Editing a nanobody against a bacterial helix-turn-helix protein

The target is a helix-turn-helix domain-containing protein from bacteria: MADTEKIIRKKYDVSIWHKSNLTIDEAVEYSGIGRERLRKLTSQEECPFVLHIGNRRMIKRRIFDEYIEKLTFLE

The starting nanobody, numbered sequentially along its chain: QVKLQESGGGLVQPGGSLRLSCASSVPTFKFNIMGWYRQAPGKQRELVAGIARGFGSRYADSVKGRFTISRDDAKNTVFLQMNSLTTEDTAVYYCNAWRLTRTGSGDYWGQGTQVTVSS

Predicted structure:
């Protein structure tokens, strides 16, 4: 079991919780917010947590966390 | 500098209506969340209604169905329509706006407007 954890955590096993930038799919898994909602949010003018790398959208995790925390306060 | 200015408060009889306005010195589309809070004497400030860009509106259970929050970004203003008022709605009402940027967040408050529901 310890060897399995080491193998899993080699290069491939960067936890979403530790990544600086998330893909849209990773952000869905991370937050529970749906893909279409995230695409809409990241398309808004001056979205603070979107990062554009070429034609792809990434989500800056630390900024996204602050946004999510504020949203859950409203619920 | 962000400034929020509430207006529309006053004295109203039970069952009446008021419309509160909150004018913003910066474009309101820049705020991720705007809302209304209230504080009655001797009580803690409580959320009344919030509106989150991209998610819609939320309401405290005590006002649901009677109050409506809306935003008009063309006028840089957020509104609270308050219908079927009761004496329990008597409080100072505060406008709140929250903005998230890449470098941090800001939480902004107006000075408040008094709403008094009394016979």
């Amino acid at each position: 079991m310890a060897d399995t954890e080491k193998i899993i955590r080699k290069k491939y096993d960067v936890s979403i919780w530790h990544k600086s930038n998330l893909t849209i799919d990773e952000a869905v898994e991370y937050s529970g917010i749906g893909r279409e909602r995230l695409r809409k949010l990241t398309s808004q003018e001056e979205c603070p947590f979107v990062l554009h790398i070429g034609n792809r959208r990434m989500i800056k995790r630390r900024i996204f966390d602050e946004y999510i925390e504020k949203l859950t306060f409203l619920e | 500098q962000v400034k929020l200015q509430e207006s529309g408060g006053g004295l109203v009889q039970p069952g009446g209506s008021l419309r509160l306005s909150c004018a913003s010195s910066v474009p309101t589309f820049k705020f991720n969340i705007m809302g209304w809070y209230r504080q009655a004497p001797g009580k803690q400030r409580e959320l009344v209604a919030g509106i989150a860009r991209g998610f819609g509106s939320r309401y405290a259970d005590s006002v649901k169905g009677r109050f409506t929050i809306s935003r008009d970004d063309a006028k840089n203003t957020v509104f609270l329509q308050m219908n079927s008022l009761t004496t329990e709605d008597t409080a100072v009402y505060y406008c709140n706006a929250w903005r998230l940027t890449r470098t941090g967040s800001g939480d902004y408050w107006g000075q408040g407007t008094q709403v008094t529901v009394s016979s």

Every structure and binding effect here is predicted by computer, and none is measured.

Is binding impaired by R53P, in the nanobody's CDR2? Prediction: not at all; it is enhanced. R53 lies against target Q44 and hydrogen-bonds to the backbone of target E45, whereas proline only grazes target L41 and Y67. Binder K30 and R99 lose their salt bridges to target E46, but binder T28 now meets that residue, and binder F31 settles against target L41 and C47. The rigid proline may favor a loop arrangement that trades exposed polar contacts for hydrophobic burial. This design becomes the parent, the basis for further edits.

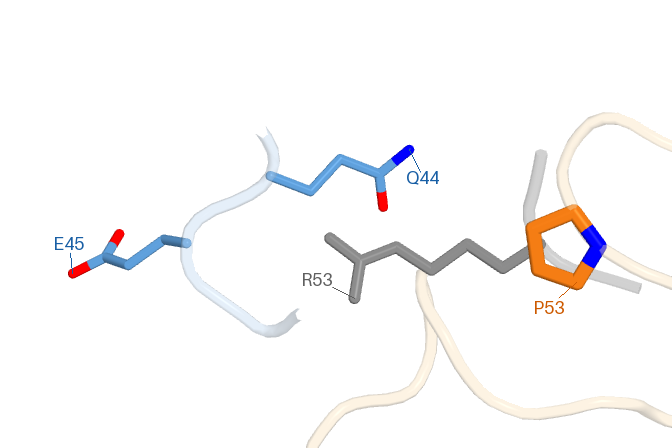
R53P beside target Q44 and E45, with the old side chain in gray, the new one in orange and target residues in blue. In every panel, a dashed line is a polar contact in that particular model; only those that persist from model to model count as bonds in the text.

What, in brief, is the binding consequence of R102Y with D107Q, both in CDR3? Prediction: a steep decline, so the parent stays. Tyrosine keeps the arginine's contact with target P48 and its hydrogen bond to the target V50 backbone, and it leaves target I63 while resting on target K60. Position 107 skims target K70 either way. Binder F31 loses target Y67, but these modest shifts do not explain so large a drop.

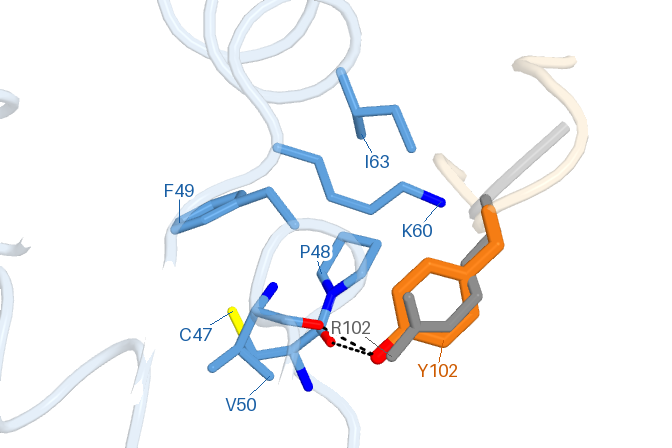
R102Y among target P48, V50, K60 and I63.

True or false: do K30I in CDR1 and R58Q in CDR2 together change binding very little? Prediction: false; binding deteriorates, and both edits are dropped. Position 30 hardly reaches target Q44 and E46 with either side chain. Glutamine at 58 still rests on target L74, but replaces a salt bridge to target E75 with a hydrogen bond to its backbone. Losing positive charge near these acidic residues may hurt, though neither edit is tested alone.

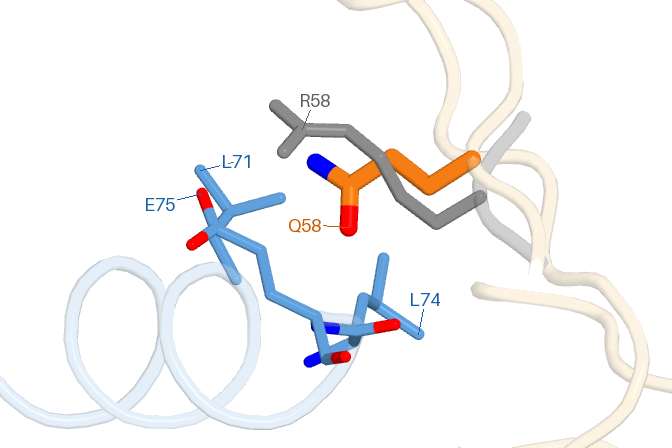
R58Q near target L71, L74 and E75.

Were the binder to carry T28I and F29I in CDR1, how would it fare? Prediction: likely worse than the parent, which is kept. T28 rests on target E46 and isoleucine does not, while position 29 remains marginal. A few contacts form elsewhere, but binder F31 pulls away from target L41, C47 and P48. The edits probably unsettle the loop that positions this ring.

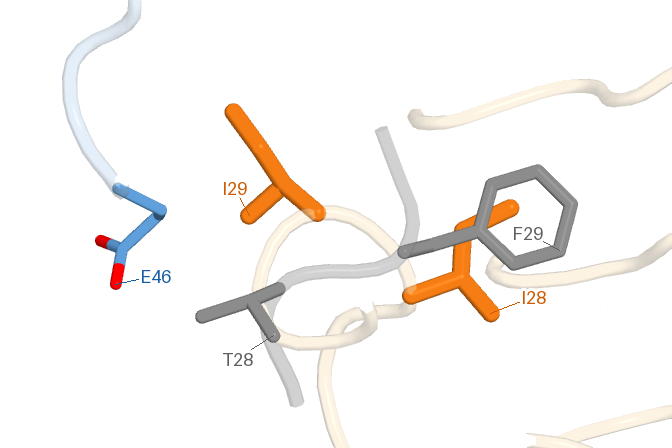
T28I and F29I near target E46.

True or false: would F55P, in CDR2, favor binding? Prediction: false; it would disfavor binding, and F55 stays. The phenylalanine nestles among target I33, R37, L41, Y67 and L71, a mostly hydrophobic patch. Proline makes no lasting contact, and neighboring binder G54 loses its backbone hydrogen bond to target R37. The small, constrained ring seems unable to fill the space.

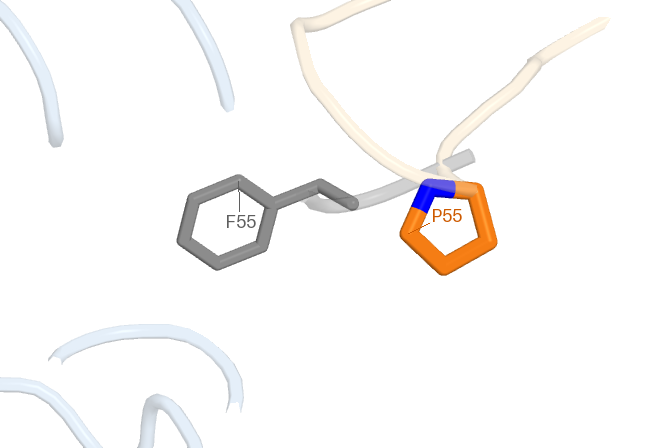
F55P, with the old binder laid onto the new pose and no target residue close enough to draw.

If T28L and F31L were made in CDR1, would binding suffer? Prediction: yes, it would, so the parent stands. F31 spans target L41, Q44, Y67 and the loop from E46 to F49. Neither leucine holds on to the target, although binder F29 and K30 now reach target E46. Loss of the broad aromatic face is a plausible cause, but T28L may contribute.

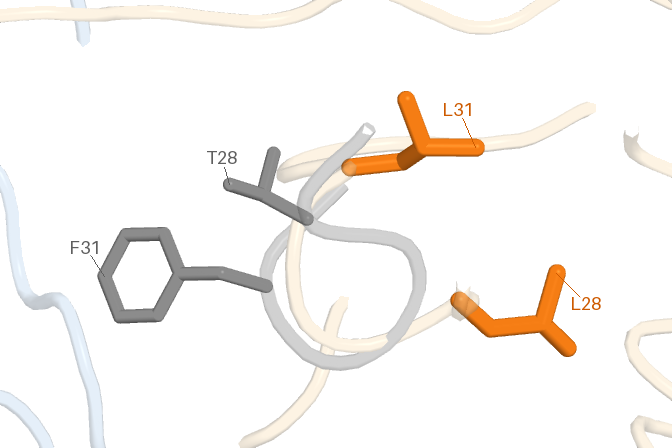
T28L and F31L, with the old binder laid onto the new pose and no target residue close enough to draw.

Is binding impaired by S105N, in CDR3? Prediction: no, it is preserved, and without a gain the parent stays. Serine and asparagine both hydrogen-bond to target E66, so either small donor appears to serve.

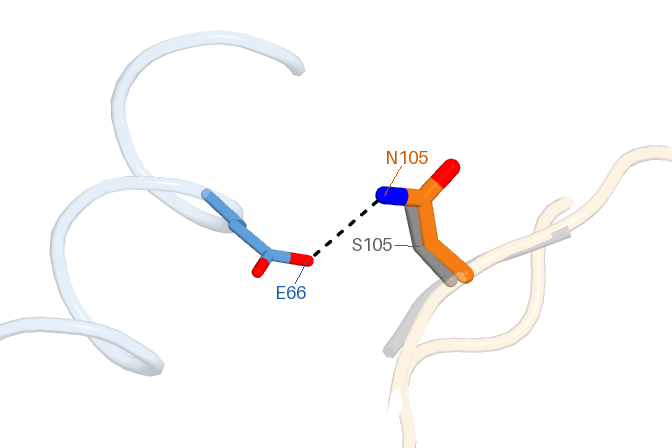
S105N beside target E66.

What binding consequence does R102E have in CDR3? Prediction: negligible, and the edit is not kept. Arginine touches target P48 and I63 and bonds to the target V50 backbone, but sits near the like charge of target K60. Glutamate gives up those contacts for a salt bridge to that lysine, while binder R58 slips off target L74. The gain and losses seem to cancel.

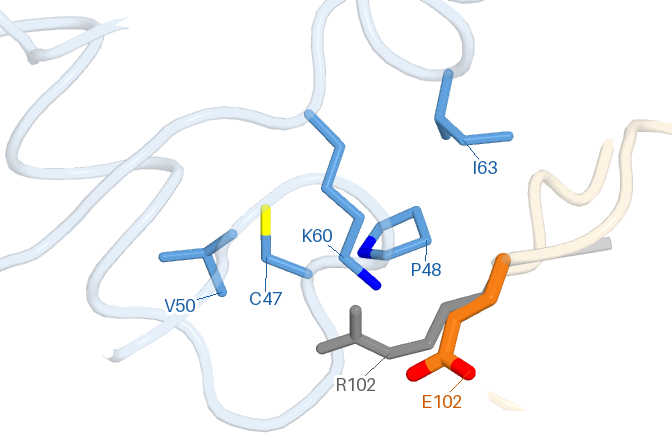
R102E near target P48, V50, K60 and I63.

True or false: do T28Y in CDR1 and N96V in CDR3 leave binding much as it is? Prediction: false; it deteriorates sharply, and the parent remains. Tyrosine rests on target E46 as threonine does. Valine loses the asparagine's faint touch on target K70, and binder R102 leaves target I63. These small changes do not account for the size of the loss.

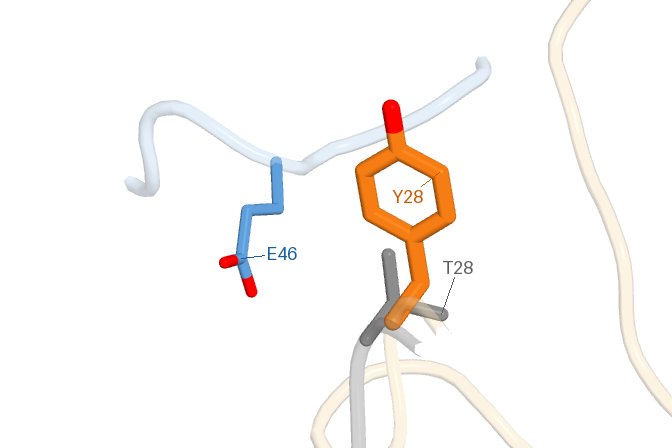
T28Y beside target E46.

How would the binder fare with F55R in CDR2? Prediction: likely worse than the parent, which is retained. Arginine finds no stable hold in the patch that phenylalanine fills. Binder G54 loses its bond to target R37, binder F31 leaves target F49, and framework L47 leaves target L74. As with proline, vacating this patch appears to loosen other contacts, and a positive charge is a poor match for target R37.

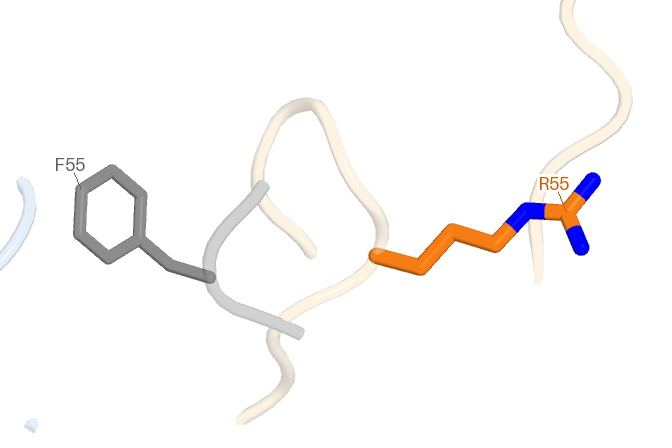
F55R, with the old binder laid onto the new pose and no target residue close enough to draw.

True or false: would T28S in CDR1 with W98Y in CDR3 favor binding? Prediction: false; the pair would strongly disfavor it and is set aside. In the parent, T28 touches target E46, and W98 lies along a target helix at E66, Y67 and K70. The edited binder cannot be placed reliably, so its contacts are unknown. Tyrosine may be too small to replace tryptophan, but the edits cannot be separated.

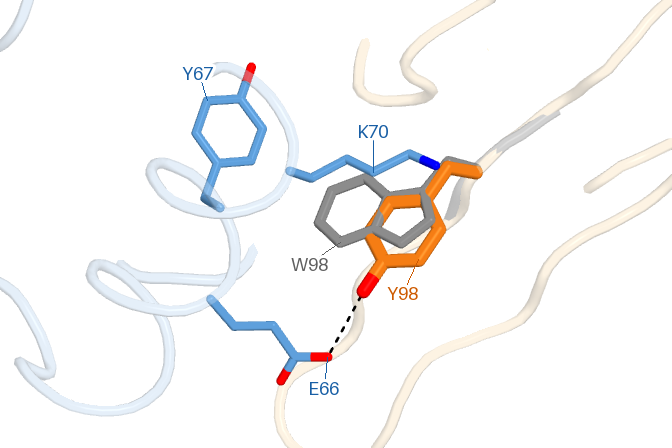
W98Y with target E66, Y67 and K70.

If R58K in CDR2 and S105G in CDR3 were made, would binding suffer? Prediction: no, it would hold steady, leaving the parent in place. Lysine keeps the contact with target L74 but loses the salt bridge to target E75. Glycine hydrogen-bonds to target E66 through its backbone, standing in for serine. Binder L100 and R102 lose contact with target E66 and I63, respectively. Neither the salt bridge nor the serine hydroxyl looks essential.

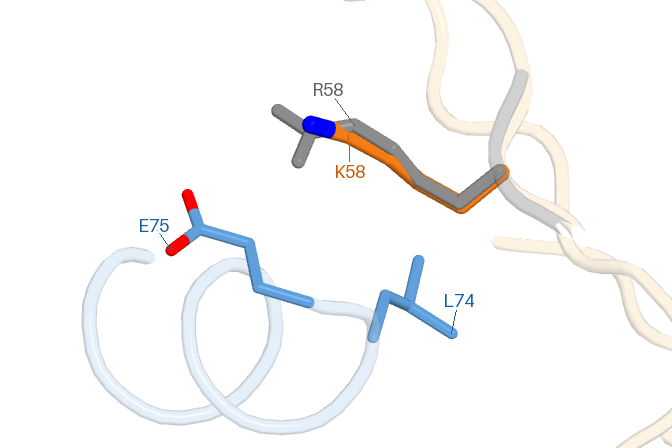
R58K near target L74 and E75.

Is binding impaired by G50A and G54E, both in CDR2? Prediction: no, it is enhanced. Alanine's methyl group rests on target L74, which glycine scarcely reaches. Glutamate keeps the backbone hydrogen bond to target R37 and lays its side chain against target R37, K40 and L41, although binder R102 leaves target I63. Both edits add contact surface, and an acid plausibly suits this basic helix, so either may be responsible. This design becomes the parent.

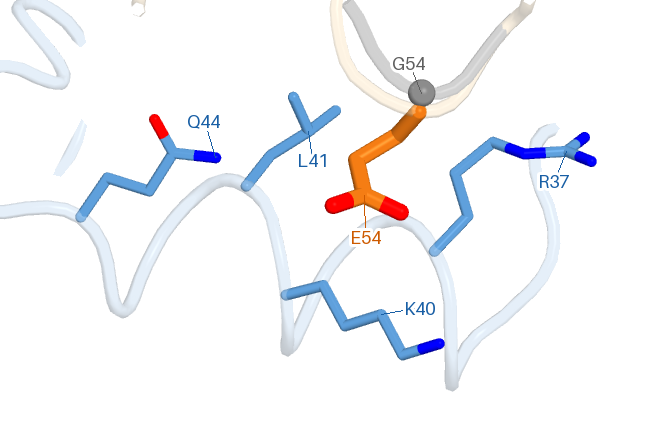
G54E against target R37, K40, L41 and Q44.

What, briefly, is the binding consequence of F31D in CDR1? Prediction: a severe decline, so F31 stays. The ring covers target L41, Q44, C47, P48, F49 and Y67, and aspartate retains only Q44. Binder I33 also loses target Y67. This single edit shows the position's weight, presumably because a short, charged side chain cannot cover a largely nonpolar surface.

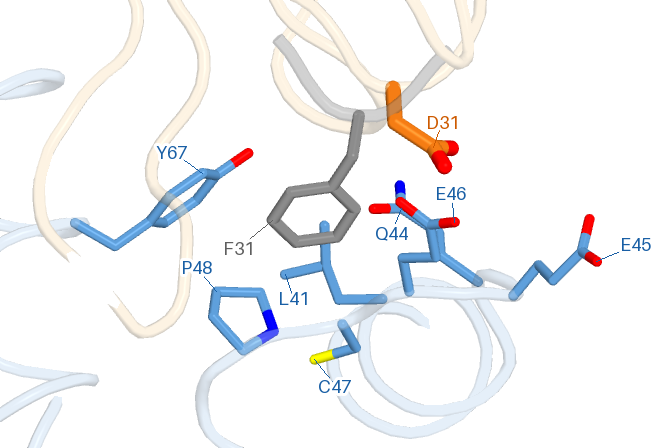
F31D near target L41, Q44, C47, P48 and Y67.

True or false: do E54D in CDR2 and T103N in CDR3 change binding very little? Prediction: false; it deteriorates greatly, and the parent stands. Aspartate forms a salt bridge with target R37 and still touches target L41, but loses the backbone bond and the contact with target K40. Asparagine gives up a slight touch on target I63. Binder F55 comes away from target I33, R37 and L41, suggesting that the new salt bridge cannot repay the displaced ring.

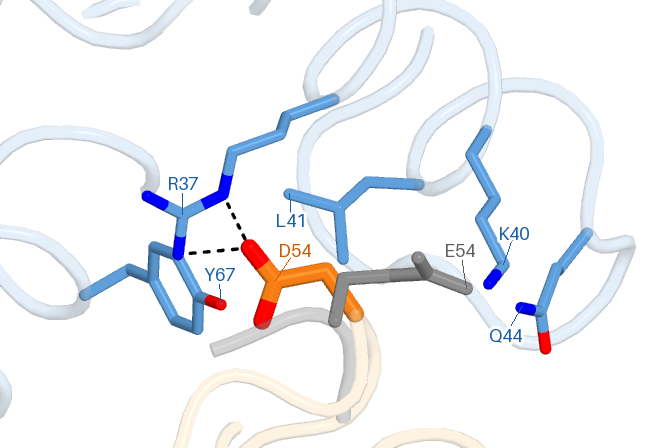
E54D near target R37, K40 and L41.

Were the binder to carry F55Y and R58K in CDR2, how would it fare? Prediction: likely worse than the parent, so neither is kept. Of the phenylalanine's partners, tyrosine retains only target L71. Lysine rests on target L74, which arginine only brushes in this parent, while binder T28, I33 and A50 each lose a contact. Since R58K is tolerated in an earlier pairing, suspicion falls on tyrosine's hydroxyl, which may not fit the patch.

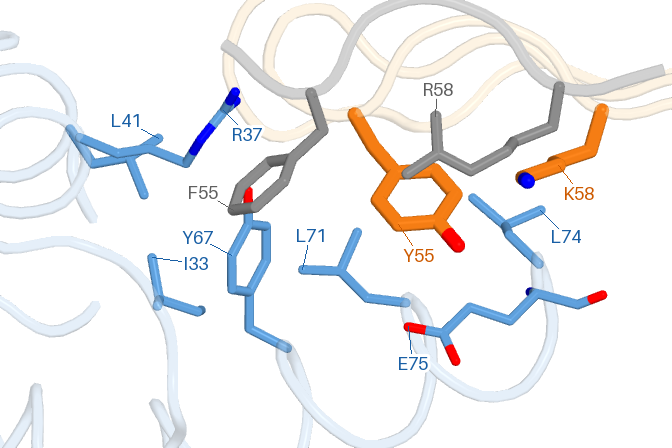
F55Y and R58K with target I33, R37, L41, Y67, L71, L74 and E75.

True or false: would F55Y in CDR2 with L100F in CDR3 favor binding? Prediction: false; it would be heavily disfavored, and the parent is unchanged. In the parent, F55 fills its patch and L100 fits among target P48, I63, E66 and Y67. No trustworthy binding arrangement emerges for the new design. A ring at 100 may be too bulky, compounding any cost of F55Y.

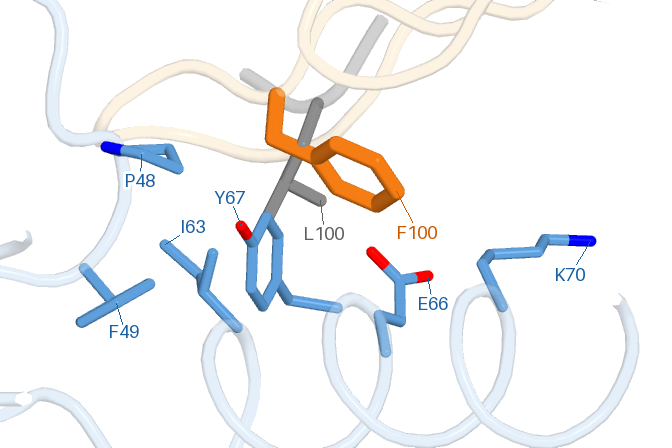
L100F among target P48, I63, E66 and Y67.

If I33K in the binder's CDR1 and F55L in CDR2 were made, would binding suffer? Prediction: yes, badly, so both are discarded. Binder I33 rests on target Y67, K70 and L74. Lysine shifts toward target L71 and F73 and puts its charge beside target K70. Leucine at 55 holds only target Y67 and L71, and binder F31 loses target L41 and C47. Repulsion and an underfilled patch probably outweigh the few contacts gained elsewhere.

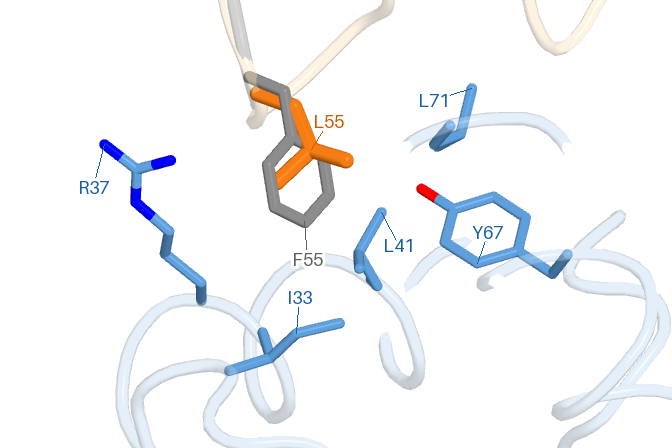
F55L with target I33, R37, L41, Y67 and L71.

Is binding impaired by D107W, in CDR3? Prediction: yes, it is, and the parent is kept. Tryptophan leans on target K70, which aspartate only skims, and binder R102 regains target V50 and I63. However, binder I33 loses target Y67, and binder S105 loses its backbone bond to target E66. The bulk may shift CDR3, or the acid may have been useful near that lysine.

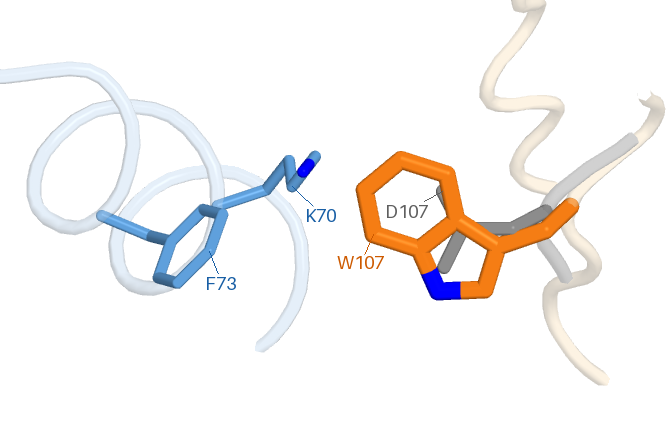
D107W near target K70 and F73.

The best design overall carries G50A, R53P and G54E. It is predicted to bind far better than the start, with moderate confidence in the modelled interface: QVKLQESGGGLVQPGGSLRLSCASSVPTFKFNIMGWYRQAPGKQRELVAAIAPEFGSRYADSVKGRFTISRDDAKNTVFLQMNSLTTEDTAVYYCNAWRLTRTGSGDYWGQGTQVTVSS

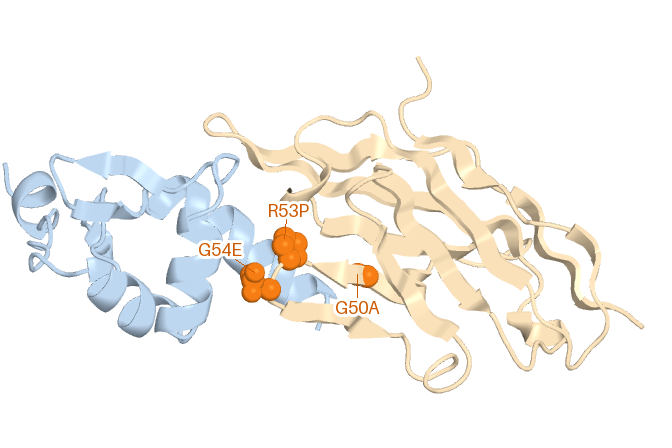
The final complex, with the target in pale blue, the binder in pale orange and side chains that differ from the start as orange spheres.

The predictions favor hydrophobic coverage around target L41 and Y67, with phenylalanines at binder positions 31 and 55. Binder W98 and L100 line the target helix bearing E66 and Y67, while binder I33, L47 and A50 cover target L74. These look worth keeping, though evidence for I33, W98 and L100 comes from paired edits, and L47 is never varied. In CDR2, the predictions favor proline at 53 and, as a pair, alanine at 50 with glutamate at 54 against target R37 and K40. Binder positions 102 and 105 tolerate some polar swaps.

The predictions argue against replacing or dislodging either phenylalanine, placing positive charge beside target R37 or K70, and adding bulk at binder position 107. They give little reason to pursue a salt bridge at the expense of hydrophobic packing.